Q: Which surface of the target, nuclear receptor 2C2-associated protein, does this 67-residue minibinder cover?

Target sequence: MDNHCRVSSVLQRDVKQFGKQFLFDKNEDTCWNSDQGSSQWITIEFPQNVWVSQIHIQFQGGFSSKACILEGCQKDEEFVKIADFYPEDTNAHQRFTFSEQSVHKLKITFTNSTDLFGRIIVYHLDLHGHK

Starting binder: GVRVLREQLADLAGLAILAKLVEEDGEYFLEFEFRGETYRVPQKNPSPRAFNNALQEARRIVARLLQ

Predicted complex (target, then binder):
Amino acid sequence: MDNHCRVSSVLQRDVKQFGKQFLFDKNEDTCWNSDQGSSQWITIEFPQNVWVSQIHIQFQGGFSSKACILEGCQKDEEFVKIADFYPEDTNAHQRFTFSEQSVHKLKITFTNSTDLFGRIIVYHLDLHGHK
Amino acid sequence: GVRVLREQLADLAGLAILAKLVEEDGEYFLEFEFRGETYRVPQKNPSPRAFNNALQEARRIVARLLQ
């Protein structure tokens, strides 16, 4: 299954070293590094509607977000807020559960980076639910 | 010689400091300057994770120097 992922930015535009592909590669040594900015985000478009109820995410401590917004939408519709969640600023794997939603696209917005330059570093992102 | 593989402006204990990934004789370091002195934090390899770990150590070094 080939999801279409986009990210707000990549550090120094170096997609080969810090690109979005590293969110899903299950390699502990690789990561998505955003560039500087006040609001970073990830969007995921699924090939068909899926039911989503949990986010599993691993940040680099010091490059996480104190507040995150999860949004979703149906095909060709505007994003609607699903939940807020508030990660801890650590390297731990963290899980956030919310009311199950059927979506074609998801967006996670990192609204309060713990980095002075607003950067976000994510080693792992996974979405749980059912099709 | 010394090769610079990456440069990144880093948040080291609240200060904006240029951090460099350097390679010298097959060894890797995060290098930065603070108050006229050069510091090197060794890294296992040039991976993003190794650099991020070295950044955390660099943050601790700068925090201690500010005390």
């Amino acid at each position: 299954m080939d999801n279409h992922c986009r990210v707000s930015s990549v550090l120094q535009r170096d997609v080969k070293q810090f690109g979005k592909q590293f969110l899903f590669d299950k390699n502990e040594d690789t990561c998505w590094n955003s560039d500087q900015g006040s609001s970073q985000w990830i969007t995921i478009e699924f090939p068909q509607n899926v039911w989503v109820s949990q986010i599993h995410i691993q940040f680099q401590g010091g490059f996480s977000s104190k507040a995150c917004i999860l949004e979703g939408c149906q095909k060709d519709e505007e994003f609607v807020k699903i939940a807020d969640f508030y990660p801890e600023d650590t390297n731990a794997h963290q899980r956030f559960t919310f009311s199950e939603q059927s979506v074609h696209k998801l967006k996670i917005t990192f609204t309060n980076s713990t980095d002075l330059f607003g950067r976000i570093i994510v080693y792992h992102l996974d979405l749980h639910g059912h099709k | 010689g010394v090769r610079v593989l990456r440069e990144q402006l880093a948040d080291l204990a609240g200060l904006a400091i240029l951090a460099k990934l350097v390679e010298e004789d097959g060894e890797y370091f995060l290098e930065f300057e603070f108050r006229g002195e050069t510091y090197r934090v060794p890294q296992k390899n040039p991976s993003p994770r190794a650099f991020n770990n070295a950044l955390q150590e660099a943050r601790r070094i700068v925090a201690r120097l500010l005390q």

A: Mostly loops. The binder's first strand runs past target Q12, F117 and R119, while its helix reaches from target F18 and D29 to F63 and D115. All structures and binding changes here are computed predictions, not measurements. Each design is made from the best so far, the reference, and residues are the binder's unless marked as the target's.

Q: Does the L9Y, L30A, R59K design gain or lose affinity?

A: It loses predicted affinity. In the reference, L9 rests on target F117, R59 forms a salt bridge with target D115, and L30 has no steady target contact. The new design cannot be placed reliably, so the cause is unclear.

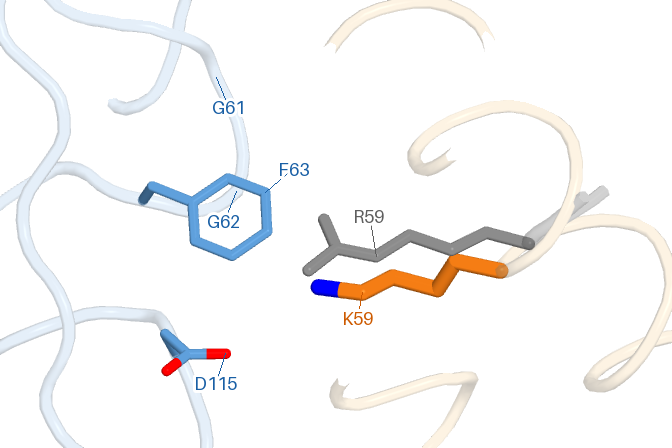
R59K near target F63 and D115, with the old side chain gray, the new one orange and target residues blue. In every panel, a dashed line is a polar contact in that particular model; some don't hold up in repeat predictions, and the text doesn't count them.

Q: Do E7K, R49Q and N52I bring about stronger binding?

A: No, predicted binding weakens. E7 has a backbone hydrogen bond to target Q12; on the helix, R49 hydrogen-bonds to the backbone of target E28, and N52 to target Y123. The new arrangement is uncertain, but isoleucine's side chain cannot hydrogen-bond as asparagine's does.

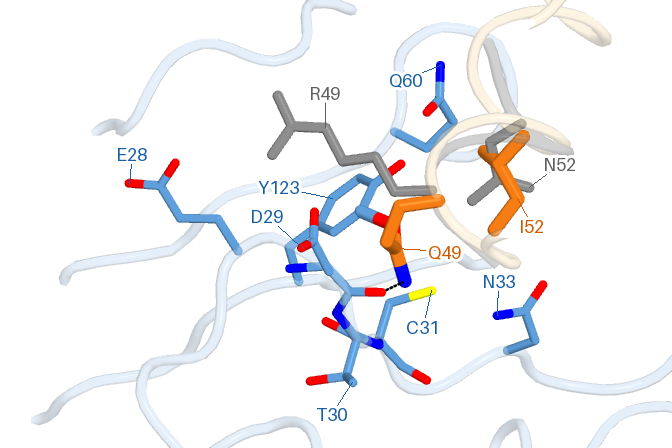
R49Q and N52I near target E28, D29 and Y123.

Q: Up, down or flat: how do Q8R and P48R affect binding?

A: Far down, in the prediction. Q8 only grazes the target, while P48 sits against target Q17 and F18. No dependable structure emerges, though a long arginine may fit poorly where the compact proline sits.

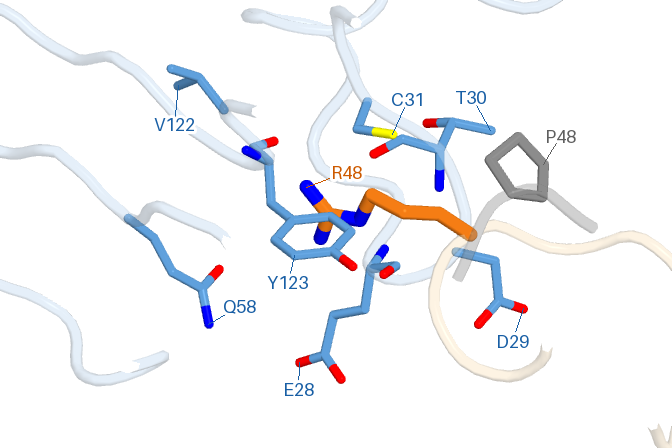
P48R, laid onto the earlier design's pose, near target D29, C31 and Y123.

Q: Do R6L, Q8Y and L9P reduce affinity?

A: No, predicted affinity rises greatly, and this becomes the reference. Along the first strand, R6's salt bridge to target D14 and hydrogen bond to target Q17 give way to L6 lying against target Q12. Where Q8 hardly engages, Y8 packs against target L11 and R119 and hydrogen-bonds to the latter. P9 keeps leucine's contact with target F117 and its backbone bond to target R119. The broad tyrosine ring and a stiffer backbone may both help, but their shares cannot be separated.

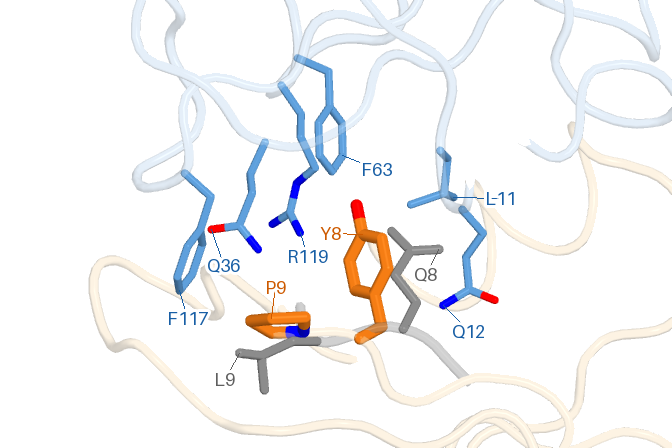
Q8Y and L9P near target L11, F117 and R119.

Q: Is affinity gained or lost with F51W and Q56M?

A: Gained, by prediction, and both mutations pass into the reference. On the helix, Q56's hydrogen bond to the backbone of target G61 is replaced by M56 lying across target G61 and G62. Glycines leave their backbone exposed, which may suit a flexible nonpolar chain. F51 only skims the target, and W51 has no steady contact. Elsewhere, L6 shifts to target F18 and Y8 loses its hydrogen bond.

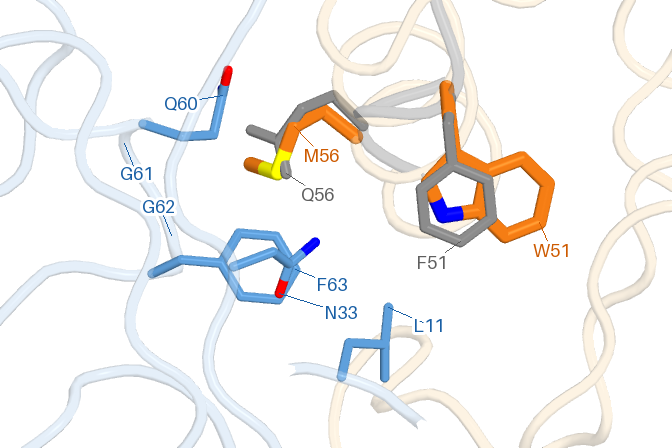
Q56M and F51W near target N33, G61 and G62.

Q: Does stronger binding result from L6N, Y8I and P9S?

A: No, modelled binding weakens sharply. N6 and I8 turn to target Q12, abandoning target F18, L11 and R119, while S9 loses the backbone bond and scarcely reaches target F117. The strand seems to lose much of its grip.

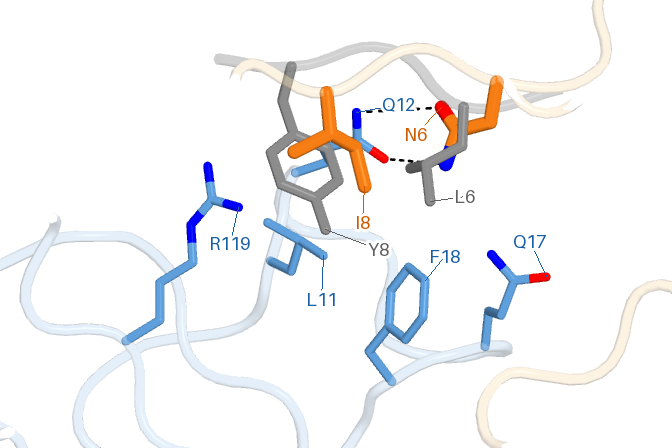
Y8I and L6N near target L11, Q12 and F18.

Q: Is binding up, down or flat with L6F and R59S?

A: Predicted to be far down. Serine is too short and lacks the charge to replace R59 against target F63 and D115, and phenylalanine adds bulk where L6 meets target F18. Without a reliable structure, either could be responsible.

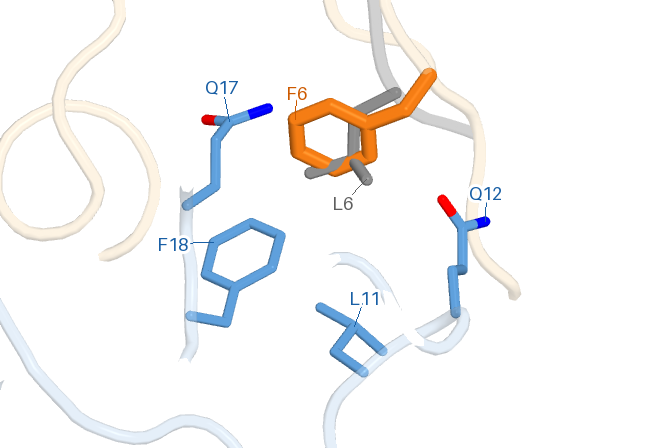
L6F near target Q12, Q17 and F18.

Q: Do R35D and M56Q lower affinity?

A: Yes, computed affinity decreases. Q56 regains its hydrogen bond to target G61 but gives up methionine's packing over both glycines. Loop position 35 has no steady target contact either way, which points to the methionine, though an effect of the charge reversal remains possible.

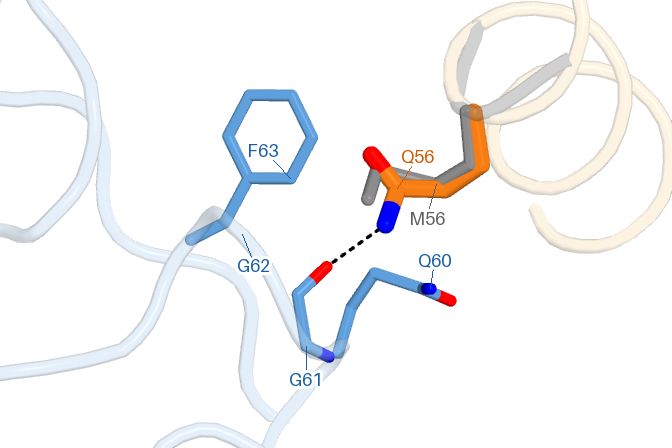
M56Q near target G61 and G62.

Q: Does the L6V, A16E design gain or lose affinity?

A: It loses heavily in the prediction. The shorter V6 no longer reaches target F18. On the second strand, E16 still touches target F117, but puts a charge beside that ring in place of a methyl group. P9's backbone bond to target R119 also disappears.

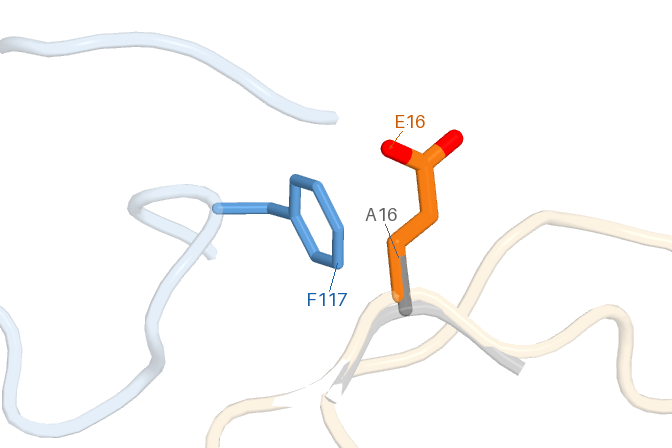
A16E beside target F117.

Q: Do Y8W and A10R strengthen binding?

A: No, much weaker binding is expected, with no trustworthy placement. Tryptophan may be too large for Y8's place against target L11 and R119. A10 lies at the fringe of target R119, where an arginine could be repelled.

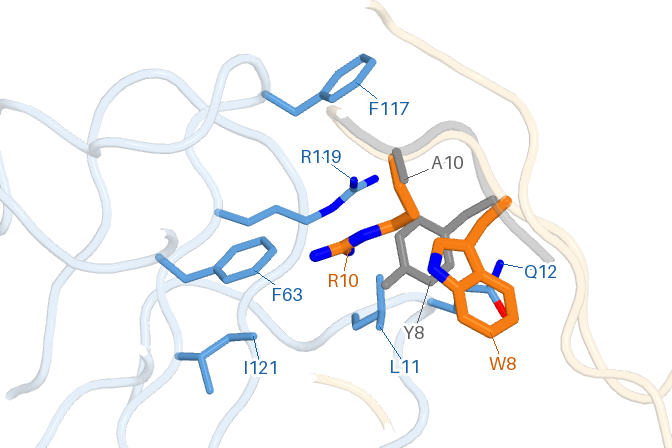
Y8W and A10R, laid onto the earlier design's pose, near target L11, F117 and R119.

Q: Up, down or flat for Y8Q, N53D and R59K?

A: Steeply down, as modelled. Q8 still meets target L11 and R119, even adding a hydrogen bond, and position 53 remains marginal. K59 stays on target F63 but loses arginine's salt bridge to target D115 and hydrogen bond to target G62, suggesting that positive charge alone is insufficient.

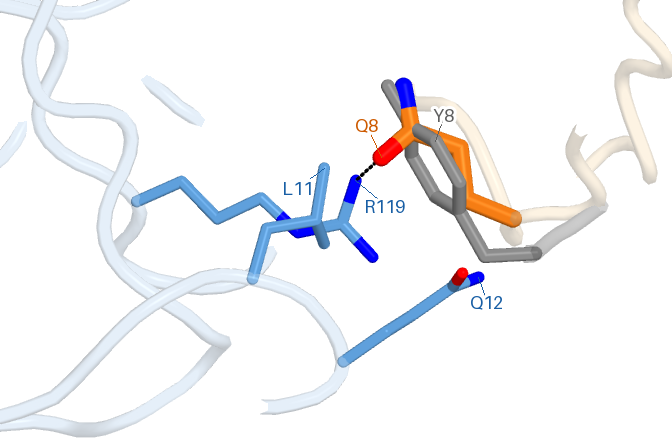
Y8Q near target L11 and R119.

Q: Is affinity reduced by L6R and M56E?

A: Yes, predicted affinity falls greatly. Both put charges where nonpolar chains touch the target, at its F18 and its G61 and G62. The resulting geometry is unresolved, but burying glutamate against backbone is plausibly costly.

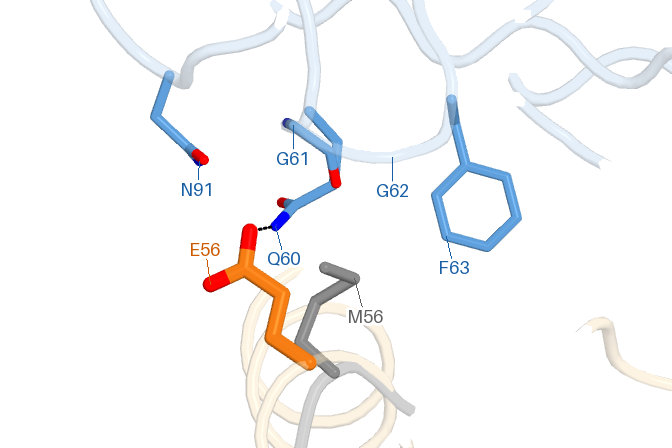
M56E near target G61, G62 and F63.

Q: Do D11E, G14I and A16R gain or lose affinity for the binder?

A: They lose a great deal, by prediction. E11 trades D11's contacts with target L116 for a salt bridge to target R119, loop residue I14 settles on target L116, and R16 adds a hydrogen bond to target Q36. Meanwhile Y8 and P9 both let go of target R119, so the new contacts may displace more valuable ones.

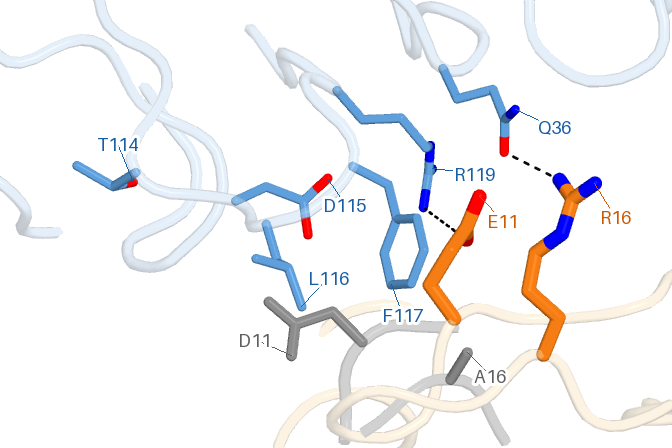
D11E and A16R near target Q36, F117 and R119.

Q: Do P9I and R59M make binding stronger?

A: No, computed binding is far weaker, and the binder's position is uncertain. Isoleucine removes proline's rigidity beside target F117. Methionine might still cover target F63, but cannot reproduce R59's salt bridge.

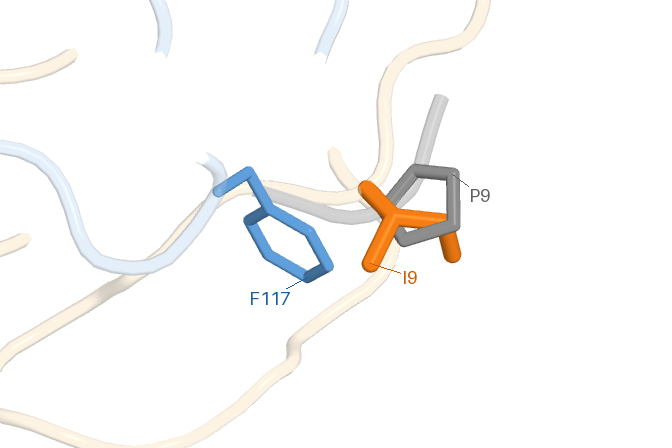
P9I, laid onto the earlier design's pose, beside target F117.

Q: Which way does binding move with A16E and R59N?

A: Far down, in the prediction. No clear structure is available, but the pair brings a charge to A16's place on target F117 and removes the partner of target D115. Either may hurt.

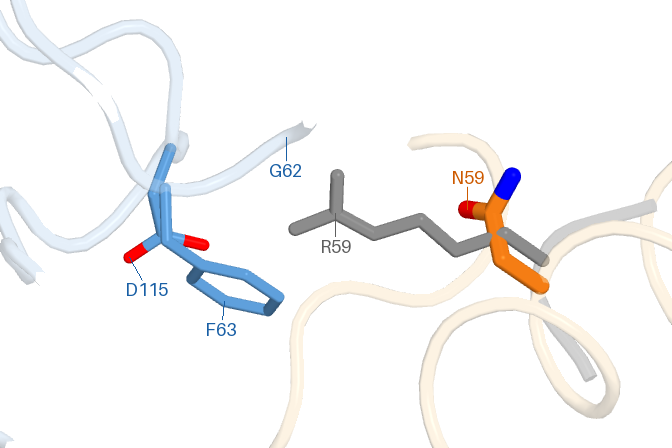
R59N near target G62, F63 and D115.

Q: Do Y8E and R59K reduce affinity?

A: Yes, modelled affinity drops sharply. E8 keeps touching target L11 and forms a salt bridge with target R119, but the ring's packing on that arginine goes, as does P9's backbone bond. K59 again retains only target F63. The new ion pair apparently cannot cover these losses.

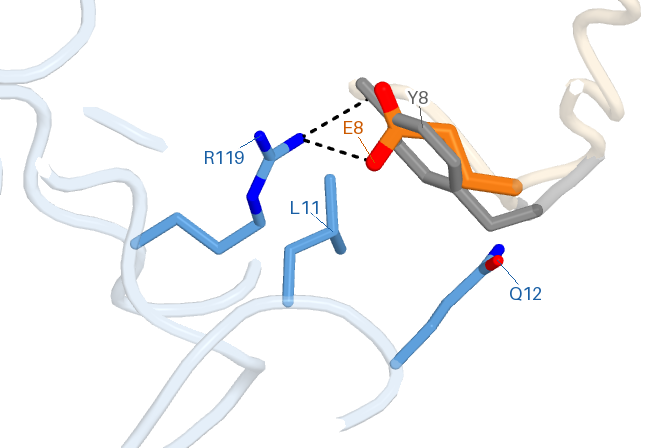
Y8E near target L11 and R119.

Q: Is affinity gained or lost with Y8V, P48N and R49K?

A: A large loss is predicted. V8 touches target Q12 instead of target L11 and R119. N48 adds hydrogen bonds to the backbone of target Q17 and C31. K49 keeps the salt bridge to target D29, but loses R49's backbone bonds and its contact with target Y123. The losses at 8 and 49 probably outweigh the additions.

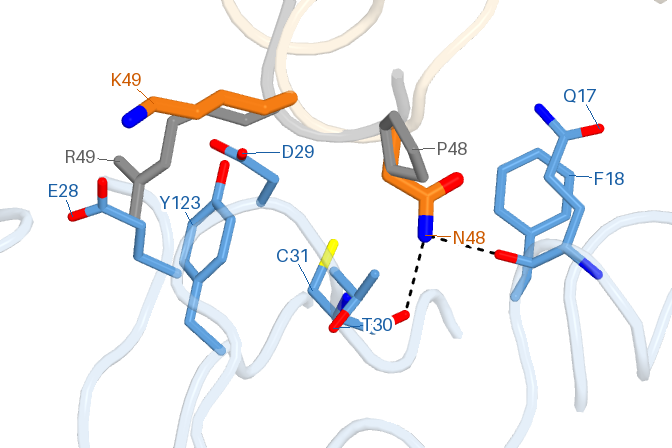
R49K and P48N near target F18, D29, C31 and Y123.

Q: Do L6Q and E7V bring about stronger binding?

A: No, expected binding weakens greatly. Q6 hydrogen-bonds to target Q17 rather than resting on target F18, and V7 loses the backbone bond to target Q12. Y8 also slips off target R119, suggesting that the strand shifts.

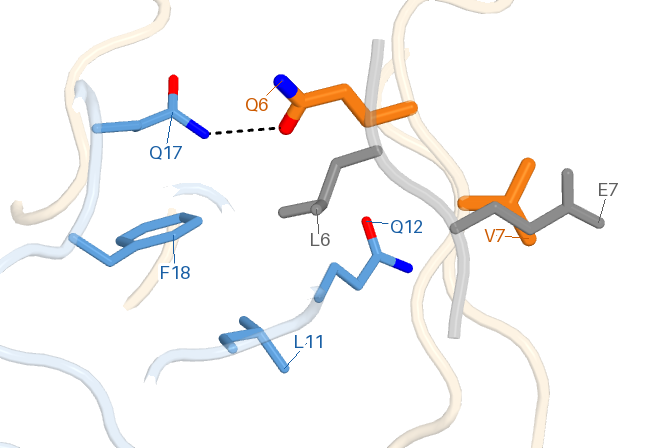
L6Q and E7V near target Q12, Q17 and F18.

Q: Up, down or flat with L6F and N52D?

A: Far down, as computed. N52 nestles against target Q60 and I121 while hydrogen-bonding to target Y123, a setting that may not tolerate a charge. Phenylalanine could also crowd target F18. With no reliable placement, both remain guesses.

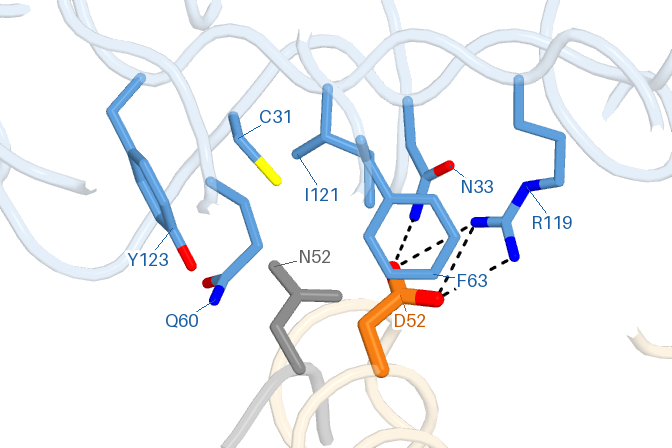
N52D near target Q60, I121 and Y123.

Q: Which design is best overall?

A: The one carrying R6L, Q8Y, L9P, F51W and Q56M. It is predicted to bind far better than the start, with a confidently modelled interface.

Its sequence: GVRVLLEYPADLAGLAILAKLVEEDGEYFLEFEFRGETYRVPQKNPSPRAWNNALMEARRIVARLLQ

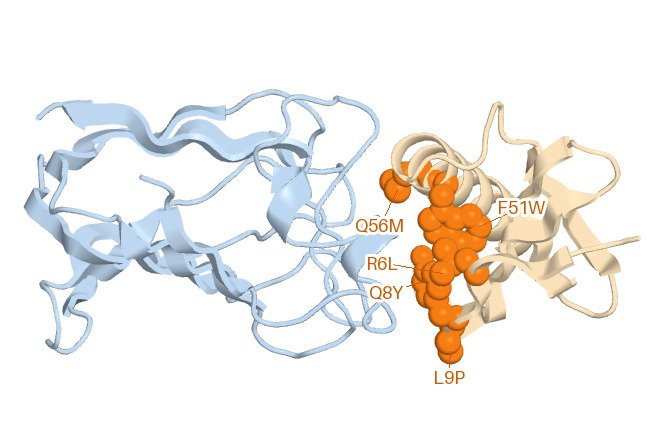
The final complex, with the target pale blue, the binder pale orange and side chains that differ from the start as orange spheres.

Q: What does this target want from a binder?

A: On the strands, the predictions favor leucine at 6 against target F18, tyrosine at 8 over target L11 and R119, and proline at 9 and a small alanine at 16 on target F117. They also favor keeping D11 against target L116 and the backbone bonds to target Q12 and R119.

On the helix, they favor compact P48, neutral polar N52, and nonpolar L55 and M56 over target F63 and the neighboring glycines. Arginines at 49 and 59 pair with target D29 and D115 while also hydrogen-bonding to the target's backbone.

Since the mutations come in groups, these individual preferences are inferences. The predictions argue against replacing either arginine, even with lysine, placing charges at 16, 52 or 56, and trading the first strand's packing for extra polar contacts.